Substitutions in an antibody Fv against a response regulator receiver protein

The target is a response regulator receiver protein from Hyphomicrobiales.

Target sequence (residues cited without a prefix): MIAQASHTFAIVDDDKRVLEGLRELLESVGYVAKTYRSPSAFLNSGELNTCDCVITDIKMEAMDGFELEQAVRGQEPGKPMILMTGRTDIEDRGYVGADDHRVFMRKPLNSQALLQAITRLLAFPR

Starting Fv (heavy chain H: and light chain L:, each numbered sequentially): VH: EVQLVQSGAEVKKPGASVKVSCKASGYTFTSHFMHWVRQAPGQGLEWIGYILTYNGETTYRRKFQGRVTMTADTSTSTVYMELSSLRSEDTAVYYCARLKGRNLLTPYFAYWGQGTLVTVSS VL: DVQVTQSPSSLSASVGDRVTITCRSSQSSNAGFVFDFLSWYLHKPGKAPQLLIYEASKRASGVPDRFSGSGSGTDFTLTISSLQPEDFATYYCQQSYNDVWTFGQGTKVEIK

Co-folded model of the target and the binder:
């Protein structure tokens, strides 16, 4: 159970069904979730400066999630990120794993797995 | 270079307490968890718990809850583990260990202290 | 509670042999991640344990390439492709699950 202050998540995915599902899940456990249908909508919103974590799909039109990650790192190097992947997305980019600020999760997302990832990623203050 | 240097061996009687120290260097002390792991003679490795060094929050394995206390002194970059109500089965080498990364997504013990032998005998 | 079981408990082998150690967990180590929270350690008497493998298959810094890890989910394998004299040690797998770290009981590798 999350015992501390509500964290704010920015969710980026061009599929509105995914955005709504993730928002409902995060809100059901007391988080704040704000959804964006594209990387440019997110980056122009100013939410990067205020959110605690970015959740993004990797495979998107125009700008993919890896390109979004690079843009986020340029502005906020330590911003926690969860990148949602299909199998081929990872094979194309060659990296699998996690580090201090980033974790990859396989779609379709399991609710418990996502909540565990959030807990593990945000367990220590940025 | 990350280094974890522990206090020396201890001999204790049943019912006593022991406090083992672990001094960290080579990284930002308050940016990482510190864990403790022990190995009794003839036994495998056993995880005890961890402390968040920046604020002192702790998590202990259930079997140690109520007998173990971990603390951190940020001014000396030192973590302490105290085990009370000692029994002969608490005889072990105690290790402090740090995870590979800062969060729980890299929960692998990449750095270890040299170990501290605690002997509990009547 | 998570159960982590290694096999065998001990083995004897000669320098140059291929050695295989298995690890089984009662709980899946990946739980929806694209990697597993599974690691392997080498431990010699009088020395601190040494991380060999993390994320089931990634070698830690400085670990010789004769050590390899494989498997996913609940079943994992550590392989030493050509045993060297310095590889005489006890090997442990370890899983992180639900904020608990669980080691296997260990596998002692003895040189004949």
């Amino acid at each position: 159970m999350i015992a501390q202050a509500s964290h704010t998540f920015a969710i980026v995915d061009d599929d509105k069904r995914v955005l709504e599902g993730l928002r409902e899940l995060l809100e059901s456990v007391g988080y704040v979730a704000k959804t964006y249908r594209s990387p440019s909508a997110f980056l122009n919103s100013g939410e990067l400066n205020t959110c605690d974590c970015v959740i993004t799909d990797i495979k998107m039109e125009a700008m993919d999630g890896f390109e979004l990650e690079q843009a986020v790192r340029g502005q906020e190097p330590g911003k926690p990120m969860i990148l949602m992947t299909g199998r081929t997305d990872i094979e194309d980019r060659g990296y699998v794993g996690a580090d201090d600020h980033r974790v990859f999760m396989r779609k379709p997302l399991n609710s418990q797995a996502l909540l565990q990832a959030i807990t593990r990623l945000l367990a220590f203050p940025r | 270079e990350v280094q974890l240097v522990q206090s020396g061996a201890e001999v204790k009687k049943p019912g006593a307490s022991v406090k083992v120290s672990c001094k960290a260097s080579g990284y930002t002390f308050t940016s990482h968890f510190m864990h403790w792991v022990r190995q009794a003679p003839g036994q495998g490795l056993e995880w005890i718990g961890y402390i968040l060094t920046y604020n002192g929050e702790t998590t202990y394995r259930r079997k140690f809850q109520g007998r173990v206390t971990m603390t951190a002194d940020t001014s000396t970059s030192t973590v302490y583990m105290e085990l009370s109500s000692l029994r002969s089965e608490d005889t072990a080498v105690y290790y402090c260990a740090r995870l590979k990364g800062r969060n729980l997504l890299t929960p692998y013990f990449a750095y270890w202290g040299q170990g501290t032998l605690v002997t509990v005998s009547s | 509670d998570v159960q982590v079981t290694q096999s065998p408990s001990s083995l004897s082998a000669s320098v140059g042999d291929r050695v295989t150690i298995t690890c089984r967990s009662s709980q899946s180590s990946n739980a929806g991640f694209v990697f597993d929270f599974l690691s392997w350690y080498l431990h010699k008497p009088g020395k601190a344990p040494q991380l060999l493998i993390y994320e089931a298959s990634k070698r830690a810094s400085g670990v010789p390439d004769r050590f390899s890890g494989s498997g996913s989910g609940t079943d994992f394998t550590l392989t030493i492709s050509s045993l060297q004299p310095e590889d005489f040690a006890t090997y442990y797998c370890q899983q992180s699950y639900n904020d608990v770290w669980t080691f296997g009981q260990g596998t002692k590798v003895e040189i004949k």

All structures and binding effects here are computed by a model, not measured.

Design 1 changes H:Ser31 to Asp and H:Arg102 to Phe. The serine grazes Phe124, while the arginine rests on Asp100 and hydrogen-bonds to it through its backbone. The result is a predicted gain, and this becomes the parent, the design on which further substitutions are made. H:Asp31 forms a salt bridge with Arg126, and H:Phe102 keeps the Asp100 contacts and adds His101, although light-chain hydrogen bonds to Arg106 and Val96 disappear. Either substitution could be responsible.

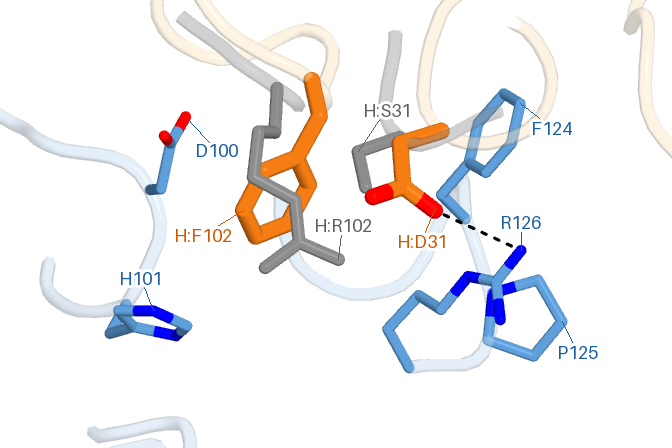
H:Ser31 to Asp and H:Arg102 to Phe near Asp100, His101 and Arg126, with old side chains gray, new ones orange and target residues blue. The close-ups each come from a single predicted structure, whose polar contacts are dashed; the text counts only contacts that most of the models share.

Design 2 changes L:Phe37 to Pro in CDR-L1, where the ring lies against Arg120. By the model it is far less likely to bind, and it is dropped. No reliable pose emerges, but proline plausibly both uncovers the arginine and distorts the loop.

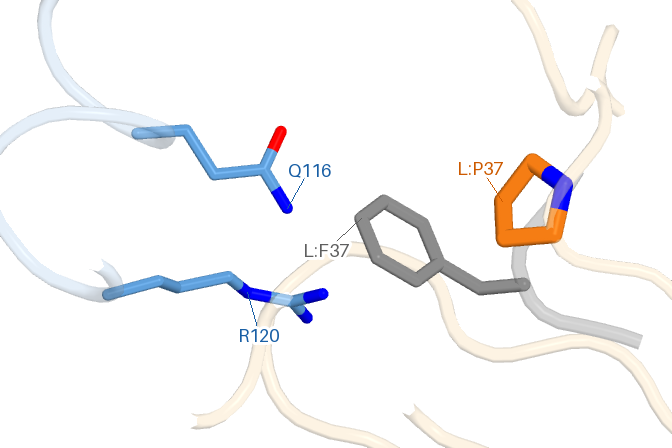
L:Phe37 to Pro, with Gln116 and Arg120.

Design 3 changes H:His32 to Val and H:Gly101 to Asn. The old residues only brush Phe124 and Asp100, respectively. The predicted loss is large, so the parent stays. The complex cannot be placed with confidence. Either residue may support the shape of its loop, and the two effects cannot be separated here.

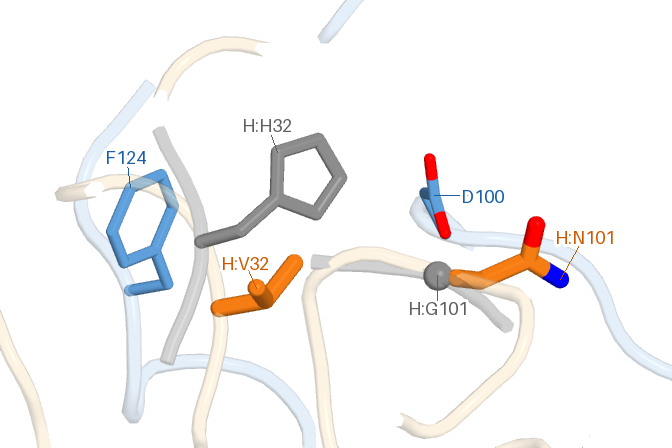
H:His32 to Val and H:Gly101 to Asn, with Asp100 and Phe124.

Design 4 changes H:Phe102 to Leu, replacing the CDR-H3 ring that lies on Asp100 and His101. It is expected to be a weaker binder and is not kept. Leucine retains Asp100 but loses His101, and H:Asn103 gives up its hydrogen bond to Asp99, although L:Gly32 regains its bond to Arg106. A shorter, branched side chain may cover this patch less well.

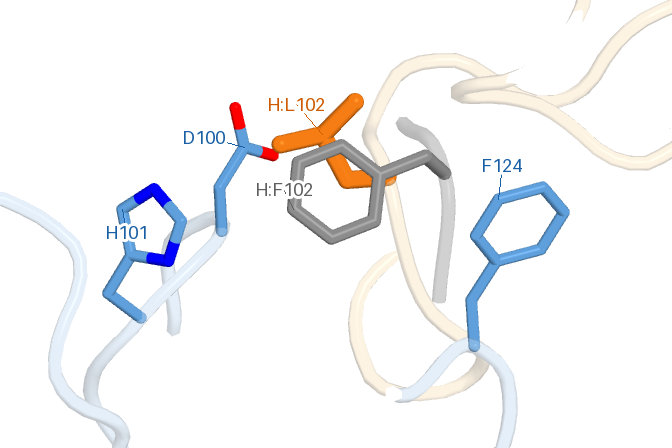
H:Phe102 to Leu, with Asp100, His101 and Phe124.

Design 5 changes H:Pro107 to Ser, at a CDR-H3 position in marginal contact with Arg120. It is superior by the score and becomes the parent. The serine hydrogen-bonds to Arg120, and the backbone bond between L:Gly32 and Arg106 returns. A hydroxyl suits the arginine, though release from proline's rigidity could also contribute.

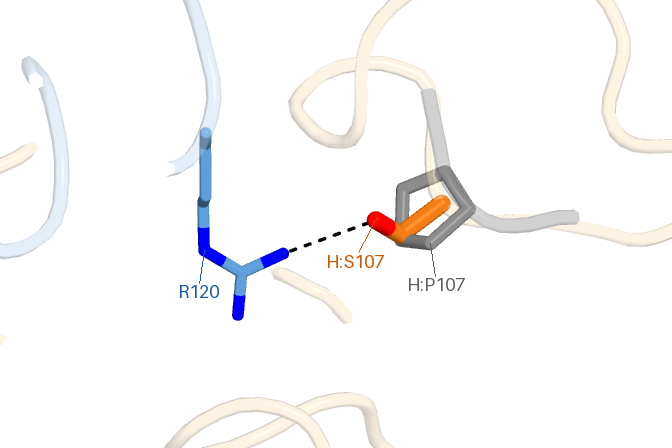
H:Pro107 to Ser, with Arg120.

Design 6 changes H:Phe102 back to Arg, removing the ring from Asp100 and His101. Predicted binding is essentially unchanged, and the parent keeps Phe. Arginine holds Asp100 without His101, while H:Thr30 and H:Tyr54 pick up Arg126. The His101 contact thus seems dispensable, and leucine's problem may be its shape. This also points to H:Asp31 as the likelier source of the gain in design 1.

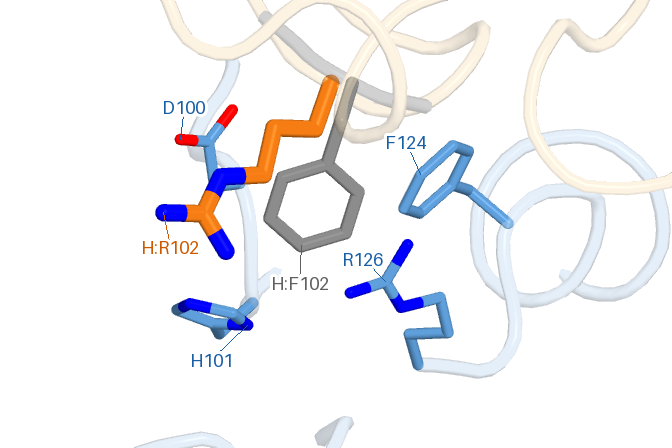
H:Phe102 to Arg, with Asp100, His101, Phe124 and Arg126.

Design 7 changes H:Phe33 to Trp and H:Thr106 to Met. The phenylalanine sits against Ala123 and Phe124, and the threonine skims Ala98 and Asp99. A much weaker binder is expected, and neither substitution is kept. There is no dependable pose to inspect. Both side chains grow, so crowding at either site is possible.

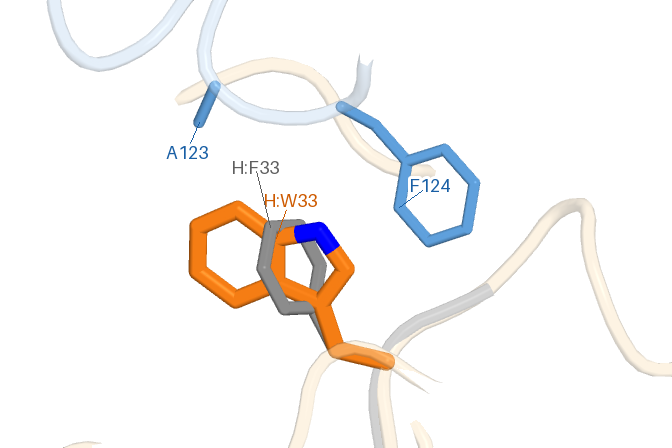
H:Phe33 to Trp, overlaid on the parent's pose beside Ala123 and Phe124.

Design 8 changes H:Gly101, which lightly touches Asp100, to His. It is far inferior by the score and is discarded, with no convincing pose. Both designs that replace this glycine fare badly, suggesting that CDR-H3 needs its small size or backbone freedom. The effect of H:His32 to Val remains unknown.

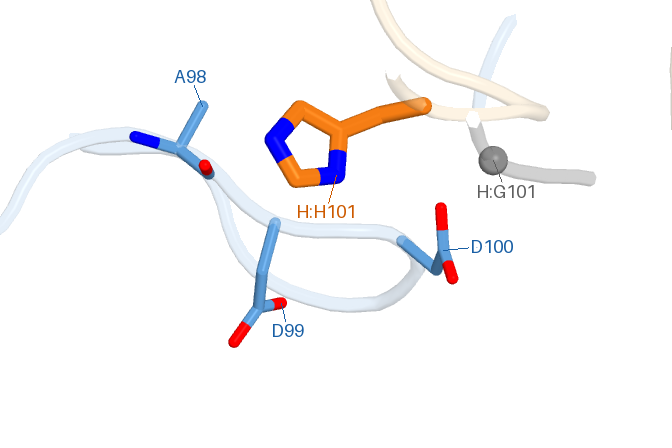
H:Gly101 to His, with Ala98, Asp99 and Asp100.

Design 9 changes H:Asp31, the CDR-H1 salt-bridge partner of Arg126, to Val. The model finds it less likely to bind, so Asp stays. Valine merely grazes Pro125, and a new hydrogen bond from L:Asn98 to Gln116 does not compensate. Losing the charge pair is the likely cost.

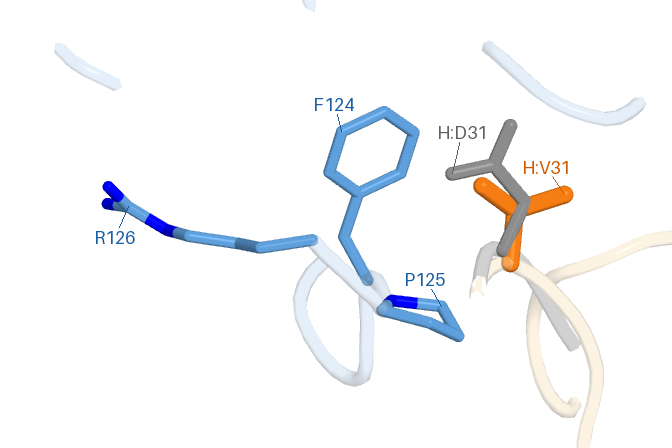
H:Asp31 to Val, with Phe124, Pro125 and Arg126.

Design 10 changes H:Thr106 to Val and L:Tyr97 to Ile. The threonine is at the fringe of Ala98 and Asp99, and the CDR-L3 tyrosine just reaches Arg120. By the score it is about level with the parent, which is retained. Valine settles against Ala98 and Asp99, isoleucine brushes Gln116 and Arg120, and H:Leu52 loses Pro125. Both substitutions appear tolerated, unless opposing effects cancel.

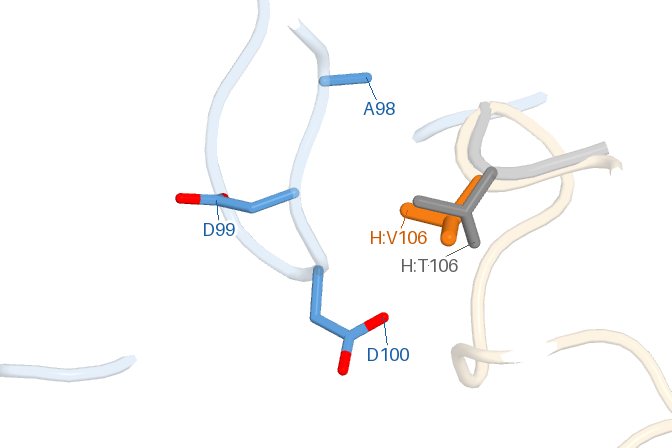
H:Thr106 to Val, with Ala98, Asp99 and Asp100.

Design 11 changes H:Leu52 to Asp in CDR-H2, where leucine leans on Phe124 and Pro125. A large predicted loss follows, and Leu stays. No trustworthy pose is found. A carboxylate against these nonpolar rings would probably shed water without gaining a polar partner.

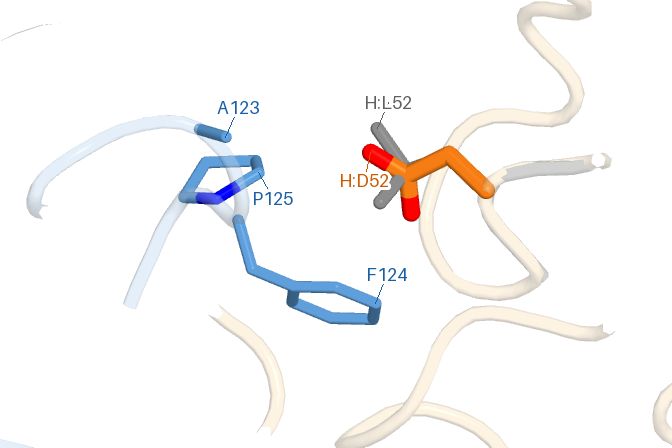
H:Leu52 to Asp, overlaid on the parent's pose beside Ala123, Phe124 and Pro125.

Design 12 changes H:Leu104 to Val. This CDR-H3 leucine contacts Arg120 and Ala123, and its backbone hydrogen-bonds to Arg120. The design is inferior by the score and is set aside. Valine instead meets Val103, Gln116, Ala117 and Arg120, without those hydrogen bonds. Its neighbours shift too: H:Phe33 trades Ala123 for Arg120, and H:Asn103 loses its bond to Asp99. The shorter, beta-branched residue seems to reseat the loop less favorably.

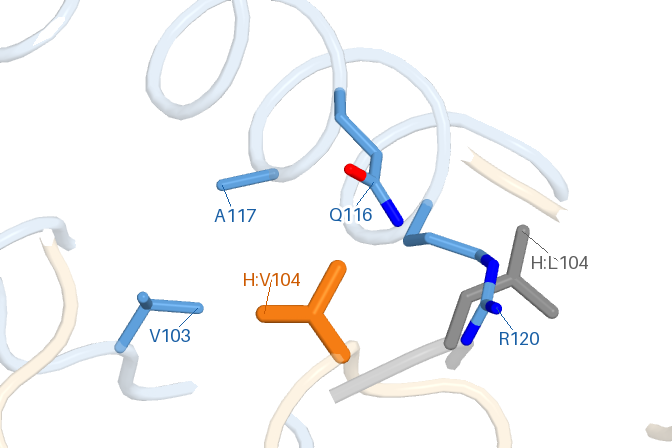
H:Leu104 to Val, with the parent overlaid on the new pose beside Val103, Gln116, Ala117 and Arg120.

Design 13 changes L:Ser29 to Thr, at a CDR-L1 position with no persistent target contact. It is expected to be a stronger binder and becomes the parent. Threonine also makes no lasting contact, but L:Phe33 gains Ala113 and Gln116, and L:Tyr97 gains Gln116. Meanwhile H:Ser107 and L:Ser96 lose their side-chain hydrogen bonds to Arg120, and H:Leu52 loses Pro125. The contacts do not clearly explain the gain, which may come indirectly through loop shape.

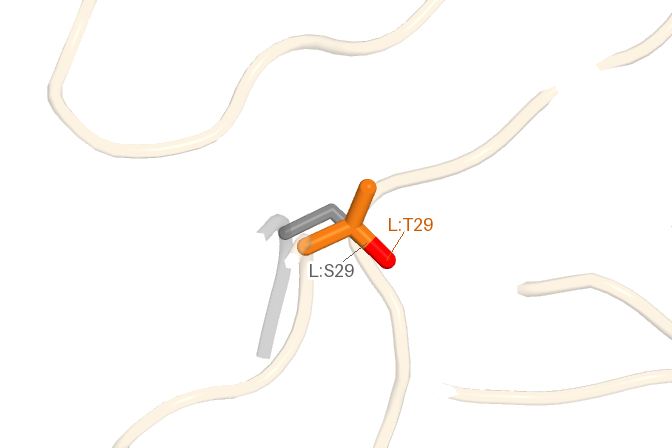
L:Ser29 to Thr, with no target residue near enough to draw.

Design 14 changes H:Phe33 to Gly, removing the CDR-H1 ring from Ala123 and Phe124. By the model it is about as likely to bind, and the parent stands. Glycine hardly reaches Phe124, but H:Tyr54 now hydrogen-bonds to the Ala123 backbone and L:Glu55 engages Tyr95. These contacts may offset the missing ring.

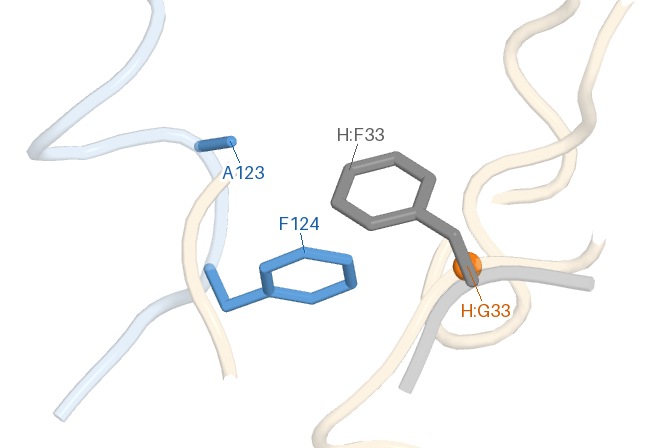
H:Phe33 to Gly, with Ala123 and Phe124.

Design 15 changes H:Asn103 to Glu. The asparagine hydrogen-bonds to the backbones of Asp99 and Asp100 and rests on Leu121. The outcome is a large predicted loss with no reliable pose, so Asn is kept. Glutamate is longer, lacks the amide's hydrogen-bond donor and brings negative charge to an acidic loop, any of which could explain this.

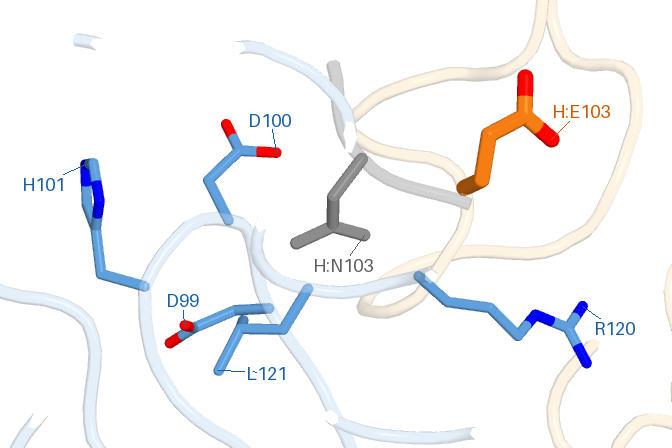
H:Asn103 to Glu, overlaid on the parent's pose beside Asp99, Asp100 and Leu121.

Design 16 changes H:Phe102 to Arg in the current parent, where the ring touches Asp100, His101 and Arg126. The predicted effect is neutral, and Phe remains. Arginine keeps the backbone bond and packing with Asp100 and reaches Phe124. Both side chains end in a flat group, which may help them fit where leucine does less well.

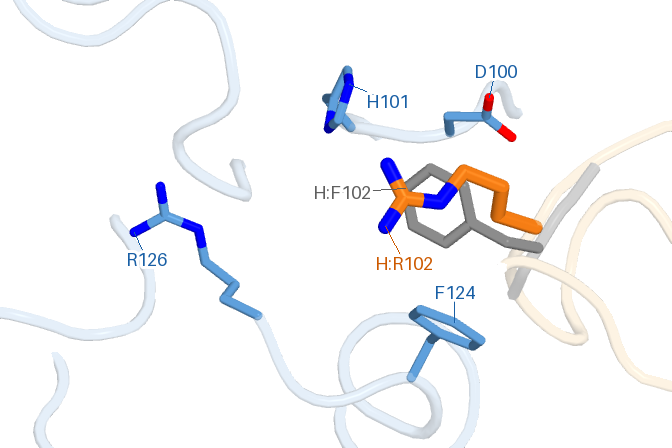
H:Phe102 to Arg, beside Asp100, His101, Phe124 and Arg126.

The best overall is design 13, which carries H:Ser31 to Asp, H:Arg102 to Phe, H:Pro107 to Ser and L:Ser29 to Thr. It is far superior to the start by the score, and its interface is predicted with confidence.

Final Fv: VH: EVQLVQSGAEVKKPGASVKVSCKASGYTFTDHFMHWVRQAPGQGLEWIGYILTYNGETTYRRKFQGRVTMTADTSTSTVYMELSSLRSEDTAVYYCARLKGFNLLTSYFAYWGQGTLVTVSS VL: DVQVTQSPSSLSASVGDRVTITCRSSQSTNAGFVFDFLSWYLHKPGKAPQLLIYEASKRASGVPDRFSGSGSGTDFTLTISSLQPEDFATYYCQQSYNDVWTFGQGTKVEIK

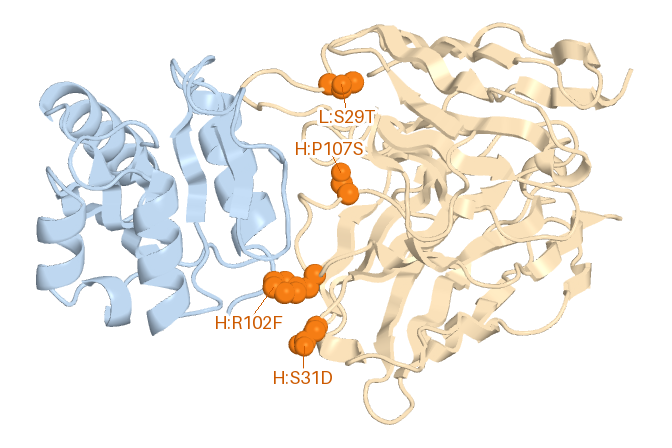
The whole final complex, with the target pale blue, the binder pale orange and side chains that differ from the start as orange spheres.

The predictions favor a binder that grips the helix around Arg120 and the acidic loop at Asp99 and Asp100. In CDR-H3 that means glycine at H:101, Phe or Arg at H:102, a neutral amide at H:103, leucine at H:104 and serine over proline at H:107. H:Leu105 and L:Phe33, L:Val34 and L:Phe35 supply nonpolar contacts around the strand from Val103 to Arg106, though none is varied here. In CDR-L1 the model prefers Phe to Pro at L:37, against Arg120, and Thr to Ser at L:29.

At the target's C-terminal tail, the predictions favor an acid at H:31 for Arg126 and a hydrophobic residue at H:52 for Phe124, while the ring at H:33 appears optional. They disfavor negative charge at H:52 or H:103, a side chain at H:101, leucine at H:102, valine at H:31 or H:104, and enlarging H:33 and H:106 together.